# Side-chain changes in a minibinder against a Peptoniphilus DUF2513 protein

A cysteine, set in a loop with a methionine close by on either side, marked this site on the DUF2513 domain-containing protein from Peptoniphilus. A 92-residue minibinder faced that loop and the neighbouring strands with its second and third helices. All structures and binding effects here were computed, not measured.

Target sequence: MIILKRDLDLIRDMLIKIEDLTPSKEVTLEDFLELSSDKDKLYYHLELIIDNNFISYKAMPCMGAKYNLFIIHRLTSQGHDYLDSVRDPGIYKETKSKIGSLVKSCSLAVFQATAESVIKSHLGI

Starting binder: DFQYVKAEAIKALEQMIAKLAKKGDHASRIGIAFLEINIDAMKEATEAEDLRKMIEQVHNVFSEYAREVGPEFEEIVKDFLQELKELAKLLQ

Computed backbone of the complex, before any changes:
Amino acid sequence: MIILKRDLDLIRDMLIKIEDLTPSKEVTLEDFLELSSDKDKLYYHLELIIDNNFISYKAMPCMGAKYNLFIIHRLTSQGHDYLDSVRDPGIYKETKSKIGSLVKSCSLAVFQATAESVIKSHLGI
Amino acid sequence: DFQYVKAEAIKALEQMIAKLAKKGDHASRIGIAFLEINIDAMKEATEAEDLRKMIEQVHNVFSEYAREVGPEFEEIVKDFLQELKELAKLLQ
């Protein structure tokens, strides 16, 4: 189903785009359209990013609308830490493999912790 | 006079979008996105009280945004904000 599960690839790609564009440019949902043409999916994942405190943003409330307008200013330190742990394609693939062998879905916190464990293993710590 | 105010509010938002599109800078693009979302919501409004609240919220939120952008932007949107205020009064 299109929006039932966390799309980890999409979240990673959205965070990369935020890192690349901000803070010099404020980012909105429109900036993610090349990642997915499904605005509902993009908005859902933006809300997941917000829920995890990965971005600094301002909401412009839109009463009666399907979406609020979020103006994204930058990644938080938590967002940077998450992105740093999953940025490397090798680390990311290995982390997905470890998670997929145990469960069908996991929180971003569990995914990050797993990625950090993978990184530590490669560093011998 | 629900239908009249609804048509005039949507028209005002559309006219503001056209003005901001000519300016073309980043702040104007964000303003356009906000106004487009609100046009879609206003088109679906069926009750005068809901429409009044929408117009008031657009006025308040966009006014705050304009202050954050700066005095040039505030001047560009001043008449639009006054028009929204007058339109909301017609539904009280």
């Amino acid at each position: 189903m299109i929006i039932l599960k966390r799309d980890l690839d999409l979240i990673r790609d959205m965070l990369i785009k935020i890192e690349d564009l901000t803070p010099s440019k404020e980012v909105t949902l429109e900036d993610f359209l090349e990642l997915s043409s499904d605005k509902d999916k993009l908005y859902y994942h933006l809300e997941l990013i917000i829920d995890n405190n990965f971005i600094s943003y301002k909401a412009m409330p839109c009463m009666g609308a399907k979406y609020n307008l979020f103006i994204i200013h930058r990644l938080t330190s938590q967002g940077h830490d998450y992105l740093d742990s999953v940025r490397d394609p090798g680390i990311y693939k290995e982390t997905k493999s470890k998670i997929g062998s145990l469960v069908k879905s996991c929180s971003l916190a569990v995914f990050q912790a797993t990625a950090e464990s993978v990184i530590k293993s490669h560093l011998g710590i | 006079d629900f239908q009249y105010v609804k048509a005039e509010a949507i028209k005002a938002l559309e006219q503001m979008i056209a003005k901001l599109a000519k300016k073309g800078d980043h702040a104007s693009r964000i303003g356009i996105a906000f106004l487009e979302i609100n046009i879609d919501a206003m088109k679906e409004a069926t009750e005068a009280e809901d429409l009044r609240k929408m117009i008031e919220q657009v006025h308040n939120v966009f006014s705050e945004y304009a202050r954050e952008v700066g005095p040039e932007f505030e001047e560009i949107v001043k008449d639009f904000l006054q028009e929204l205020k007058e339109l909301a009064k017609l539904l009280q």

In the starting model, binder helix 2 ran from target K25 and E26, across the strand residues L69 and I71, to C62 and A65 in the loop. Helix 3 lay along target K58, M60, P61 and M63. Each trial was made on the best design up to that point, called the baseline, and compared with it.

## Trial 1: R29A

Binder R29, on helix 2, sat near another positive charge, target K25. The binder carrying R29A was predicted to roughly match the baseline in binding the target. Alanine made no lasting contact, so any relief from charge repulsion apparently counted for little. The mutation was not kept.

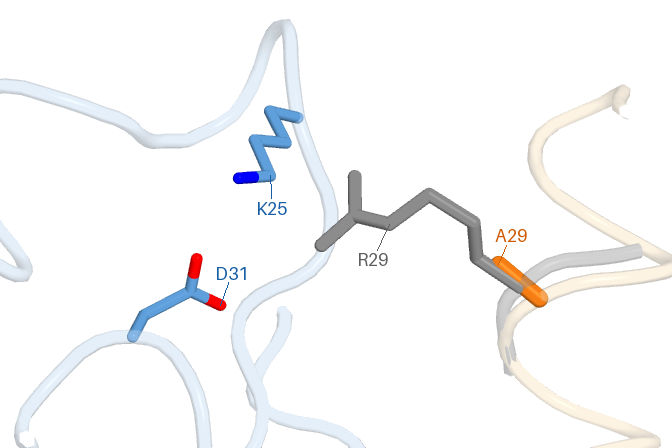
R29A near target K25 and D31, with the old side chain in gray, the new one in orange and target residues in blue. The close-ups each come from a single predicted structure, whose polar contacts are dashed; a bond that most other predictions lack is treated as absent in the text.

## Trial 2: R29Q + M54D

This trial changed R29 again, along with M54 on helix 3, which rested against target M63. Predicted binding was greatly weakened relative to the baseline.

Q29 found no steady partner, D54 only grazed target G64, and binder N38 lost its contact with target C62. Since position 29 had tolerated alanine, M54D was the likelier cause, though it was not tested alone. A carboxylate beside a methionine can lose hydration without gaining a partner. Both mutations were dropped.

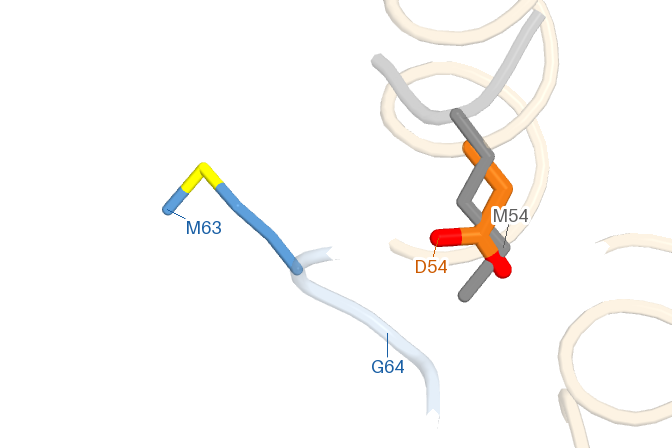
M54D with target M63 and G64.

## Trial 3: A33L + Q57L

Binder A33 on helix 2 touched target L69, while Q57 on helix 3 lay against target P61 and M63 and hydrogen-bonded to the M63 backbone. Together, the two leucines were predicted to disfavor binding.

L33 reached target T28 as well as L69, and L57 contacted P61, C62 and M63. Binder R29 also moved away from target K25 into a salt bridge with E30, and binder D50 met M63. Leucine's side chain cannot hydrogen-bond, however, and the lost backbone bond may have outweighed these gains. Extra bulk at 33 could also have contributed. The baseline stood.

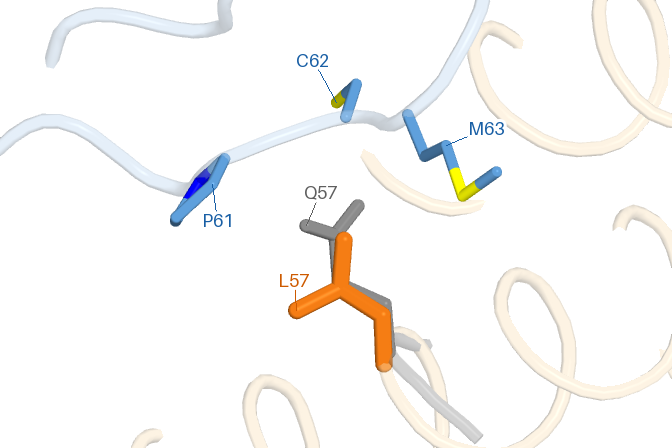
Q57L beside target P61, C62 and M63.

## Trial 4: K19E

K19 lay on binder helix 1 and had no regular contact with the target. The K19E binder performed about as well as the baseline in the prediction. E19 made no contact either, and although binder R29 was no longer close to target K25, the charge reversal seemed too remote to matter. It was not carried forward.

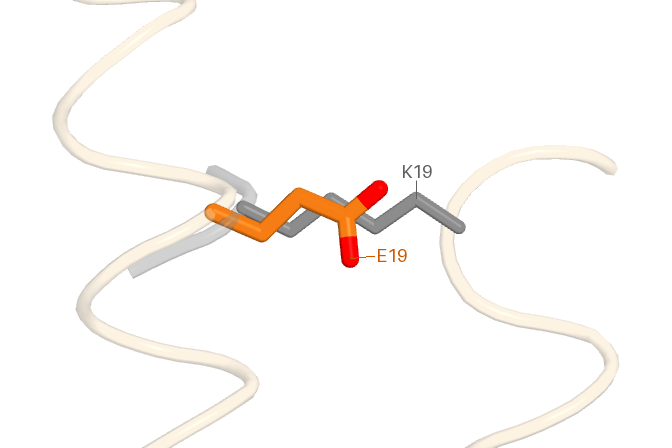
K19E, with no target residue near enough to draw.

## Trial 5: F34G

The ring of binder F34, on helix 2, lay against target M60 and C62. With glycine there, the computed binding call was far weaker than for the baseline. The binder could no longer be placed on the target with confidence. Aromatic rings pair well with sulfur-containing side chains, so losing that packing probably hurt, and glycine may also have loosened the helix. F34 stayed.

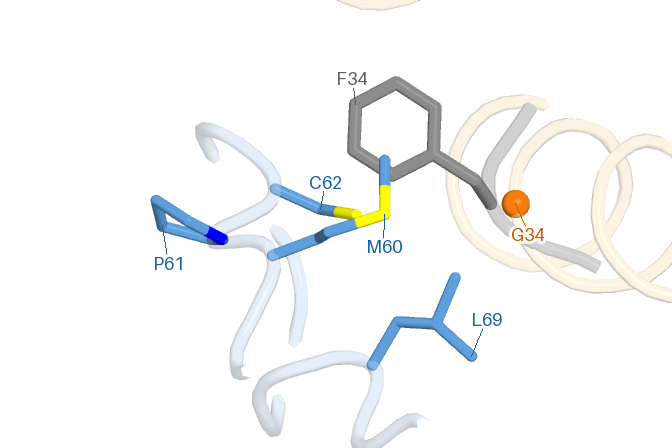
F34G with target M60, P61, C62 and L69.

## Trial 6: H26N + Q57N

Binder H26 on helix 2 touched target K25 and E26 and hydrogen-bonded to the E26 backbone. Q57 touched target P61 and bonded to the M63 backbone. Asparagine at both positions was predicted to favor binding.

N26 only brushed K25 and E26. N57, a methylene shorter than glutamine, bonded to the P61 backbone instead and still touched M63. Binder R29 gained a hydrogen bond to target T28, while binder K53 and M54 eased off M63. The shorter amide may have fitted the loop backbone better, but neither mutation was isolated. H26N + Q57N became the baseline.

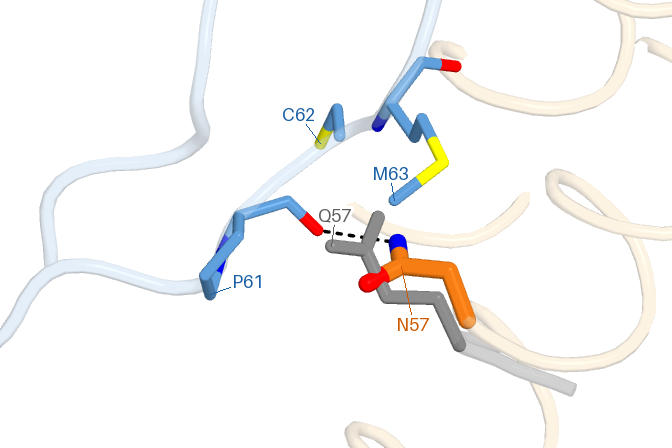
Q57N beside target P61, C62 and M63.

## Trial 7: I37S + F62M

Binder I37 on helix 2 packed against target C62 and L69, whereas binder F62 on helix 3 only skimmed target M60. The double mutant was predicted to underperform the baseline by a wide margin.

S37 made only glancing contact with target C62, A65 and Y67, and M62 had no steady partner. Binder N38 lost C62, and new contacts from binder A41 to target G64 and from Y65 to I71 did not compensate. Serine was probably too small and polar for this patch, although replacing F62 might have disturbed the binder's own core. Neither was kept.

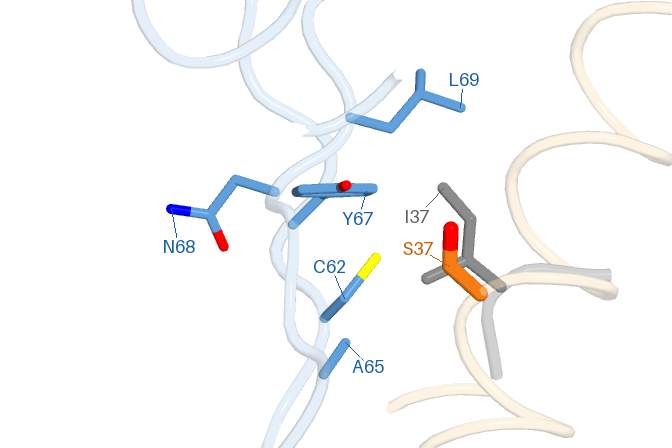
I37S among target C62, A65, Y67 and L69.

## Trial 8: F34E

Glutamate replaced the binder ring that covered target M60 and C62. Modelled binding was sharply weakened relative to the baseline, and no reliable binding arrangement emerged. Glutamate suits a helix far better than glycine, so flexibility alone was unlikely to explain both results. Both removed the ring, and this one also offered a charge to a nonpolar surface. It was discarded.

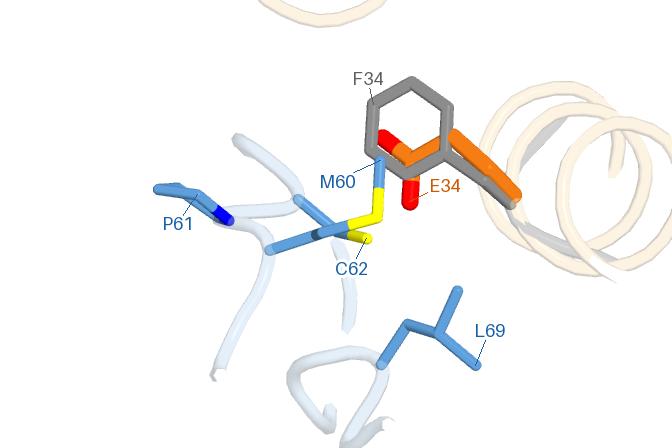
F34E with target M60, P61, C62 and L69.

## Trial 9: F34A

Here the same ring over target M60 and C62 was trimmed to a methyl group. F34A was predicted to strongly disfavor binding.

A34 scarcely reached target L69, and binder N38 lost C62, though binder K53 regained M63. Alanine is uncharged and helix-friendly, which made this the cleanest evidence that the position needed a large nonpolar side chain. The baseline kept F34.

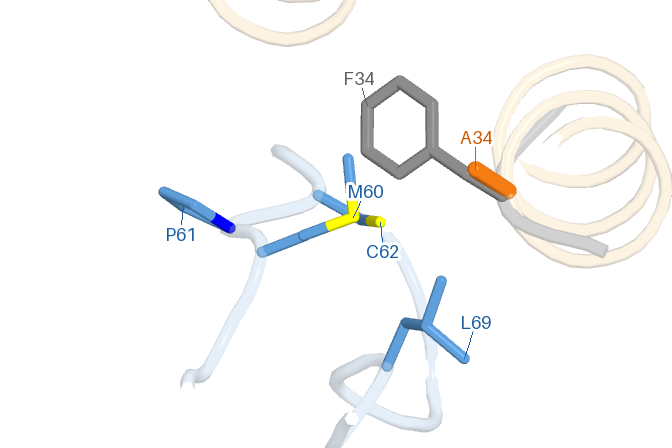
F34A with target M60, P61, C62 and L69.

## Trial 10: A33Q

Binder A33 offered just a methyl group to target L69. The binder carrying A33Q was predicted to outperform the baseline.

Q33 lay against target T28 and E30 and hydrogen-bonded to T28, which binder R29 stopped doing. On helix 3, Y65 picked up target I71 and E68 picked up K58. This gain belonged to a single mutation, plausibly because glutamine had both the reach and the polar tip to engage the threonine. A33Q joined H26N and Q57N in the baseline.

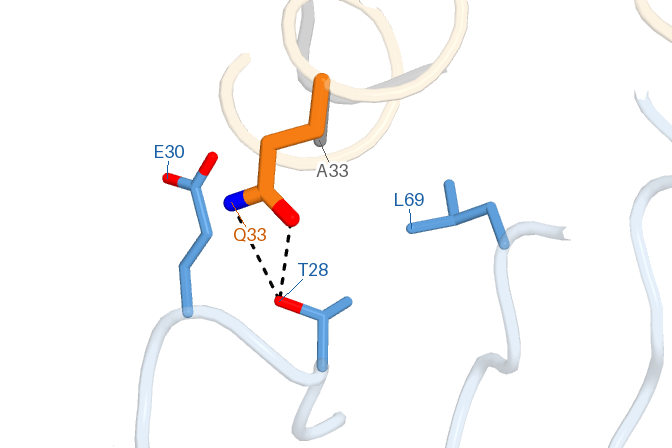
A33Q near target T28, E30 and L69.

## Trial 11: N57W + V61M

Both positions were on binder helix 3, where N57 bonded to the target P61 backbone and touched M63, and V61 rested on M60 and P61. The predicted binding call for the pair was much weaker than for the baseline.

W57 kept a hydrogen bond to the P61 backbone and contacted P61 and M63, while M61 held only M60. Binder R29 regained its bond to target T28, and F34 reached L69. These contacts did not explain the drop, though larger side chains may have crowded the loop. The pair was set aside.

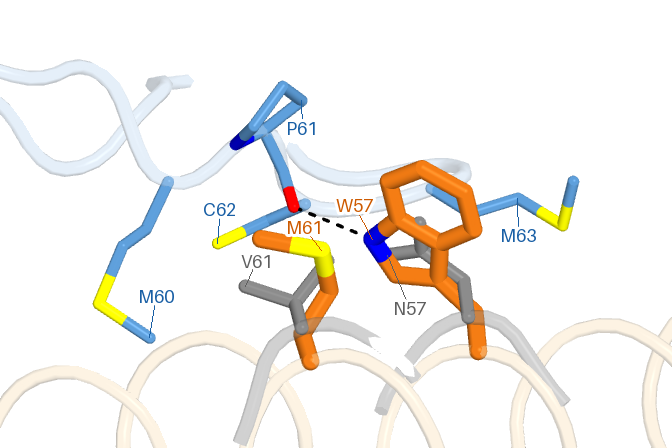
N57W + V61M along target M60, P61, C62 and M63.

## Trial 12: Q33R + M54N

Binder Q33 engaged target T28 and E30, and M54 by now only grazed target M63 and G64. In the prediction, this combination heavily disfavored binding.

R33 formed a salt bridge with E30, but gave up T28 and came close to the positive charge of target K39. N54 bonded to the M63 backbone. Binder N26 lost its hold on target K25 and E26, and R29 lost a salt bridge to target D31, despite new packing by binder I30 and A41. Arginine may have unsettled this polar edge. Equally, M54 had now been made polar in two poorly ranked designs, so the cause stayed open. The baseline was retained.

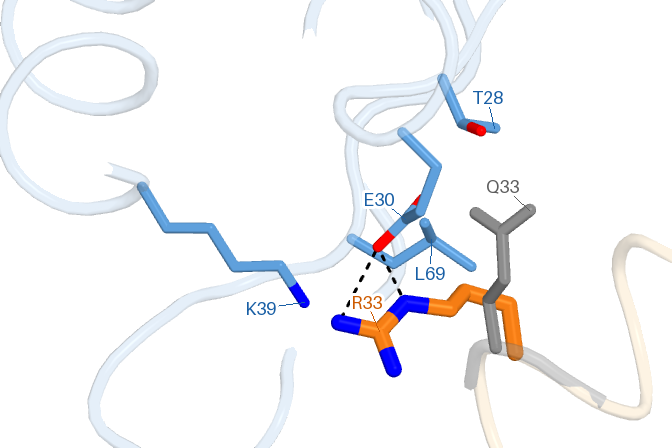
Q33R with target T28, E30, K39 and L69.

## Trial 13: I30W + I37V

On binder helix 2, I30 fitted against target T28 and I71, and I37 against C62 and L69. The binder with both mutations was predicted to fall far short of the baseline.

Its position on the target was too uncertain to read contacts from. Tryptophan may have been too big at 30, valine may have left a gap at 37, or both. The isoleucines stayed.

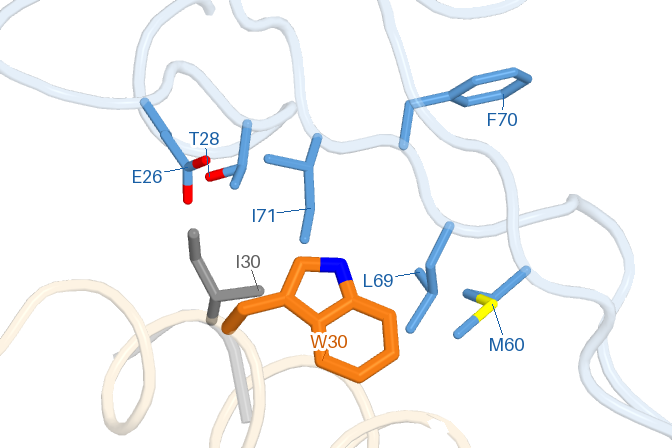
I30W among target E26, T28, M60, L69 and I71.

## Trial 14: E8Q

Binder E8, on helix 1, had no consistent target partner. Predicted binding was essentially unchanged relative to the baseline. Q8 made no contact either, and as with K19E, charge on this helix appeared to matter little. The mutation was not adopted.

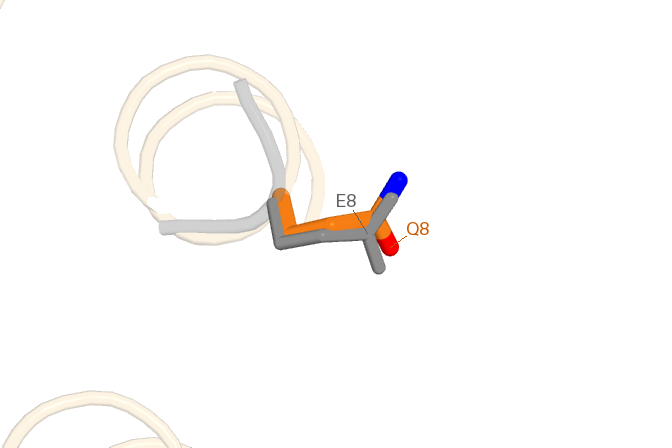
E8Q, with no target residue close enough to appear.

## Trial 15: V61M

Binder V61, which sat on target M60 and P61, was now changed to methionine on its own. V61M had a roughly neutral influence on modelled binding.

M61 touched P61 but not M60, and binder F34 gained target L69. This pointed to N57W, alone or in combination with the methionine, as the source of the loss in trial 11. The baseline kept valine.

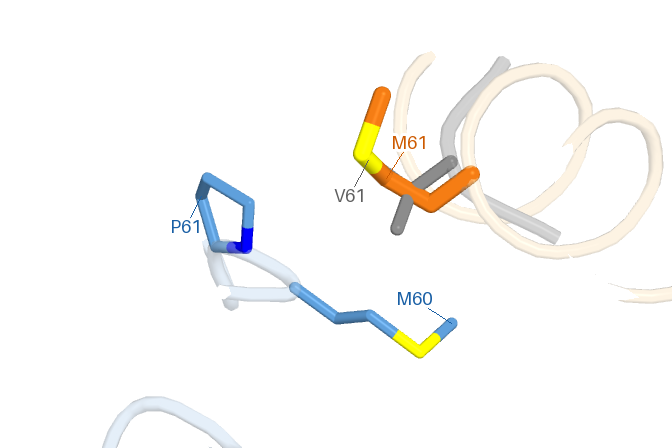
V61M beside target M60 and P61.

## Trial 16: V61Y

Tyrosine replaced the same valine over target M60 and P61. The V61Y binder was predicted to bind about as well as the baseline.

Y61 lay against P61, binder F34 again reached L69, and binder E64 formed a salt bridge with target K58. The position seemed to have room for larger side chains without rewarding them, so V61 remained.

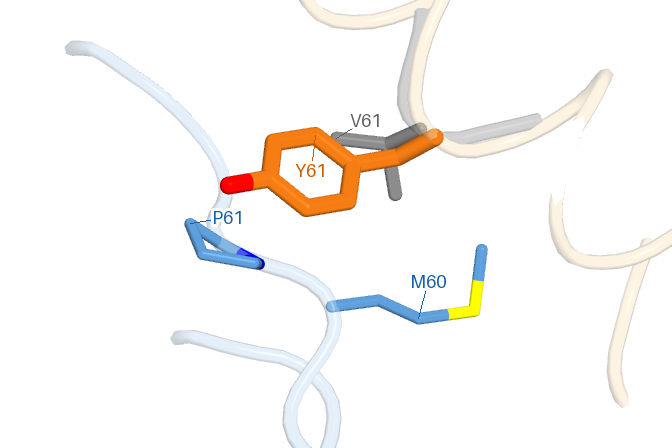
V61Y beside target M60 and P61.

## The best design of the series

The top-ranked variant was the one from trial 10, H26N + A33Q + Q57N. It was predicted to bind far better than the start, and its interface was modelled with confidence.

Final binder: DFQYVKAEAIKALEQMIAKLAKKGDNASRIGIQFLEINIDAMKEATEAEDLRKMIENVHNVFSEYAREVGPEFEEIVKDFLQELKELAKLLQ

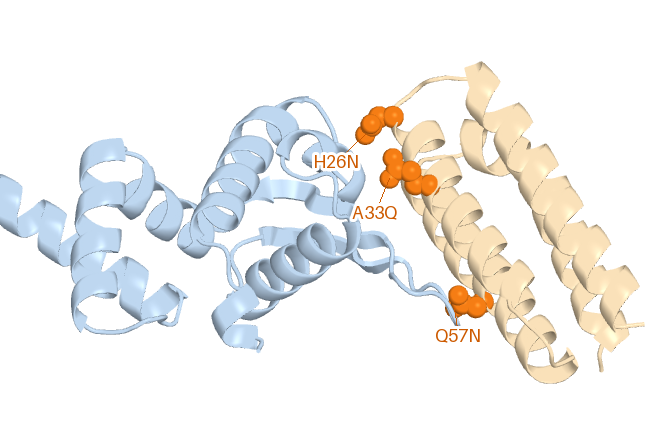
The whole final complex, with the target in pale blue, the binder in pale orange and the side chains that differ from the start as orange spheres.

## What this target wanted from a binder

The predictions favored a nonpolar centre on helix 2, with F34 over target M60 and C62, I37 against C62 and L69, and I30 against T28 and I71. The case for F34 was firmest, since the isoleucines were changed only in pairs.

Around that centre, they favored neutral amides able to hydrogen-bond: binder Q33 to target T28, N57 to the P61 backbone and, in the final model, N26 to the E26 backbone. Only the benefit of Q33 was isolated. On helix 3, Y65 covered target M60 and I71, and E68 paired with K58, though neither was varied. Binder position 61 accepted valine, methionine or tyrosine, and the single mutations at 8, 19 and 29 made little difference.

The clearest thing to avoid was a small or charged residue at binder position 34. On the weaker evidence of paired mutations, the predictions also disfavored shrinking I37, making M54 polar, tryptophan at 30, leucine or arginine at 33, and leucine or tryptophan at 57.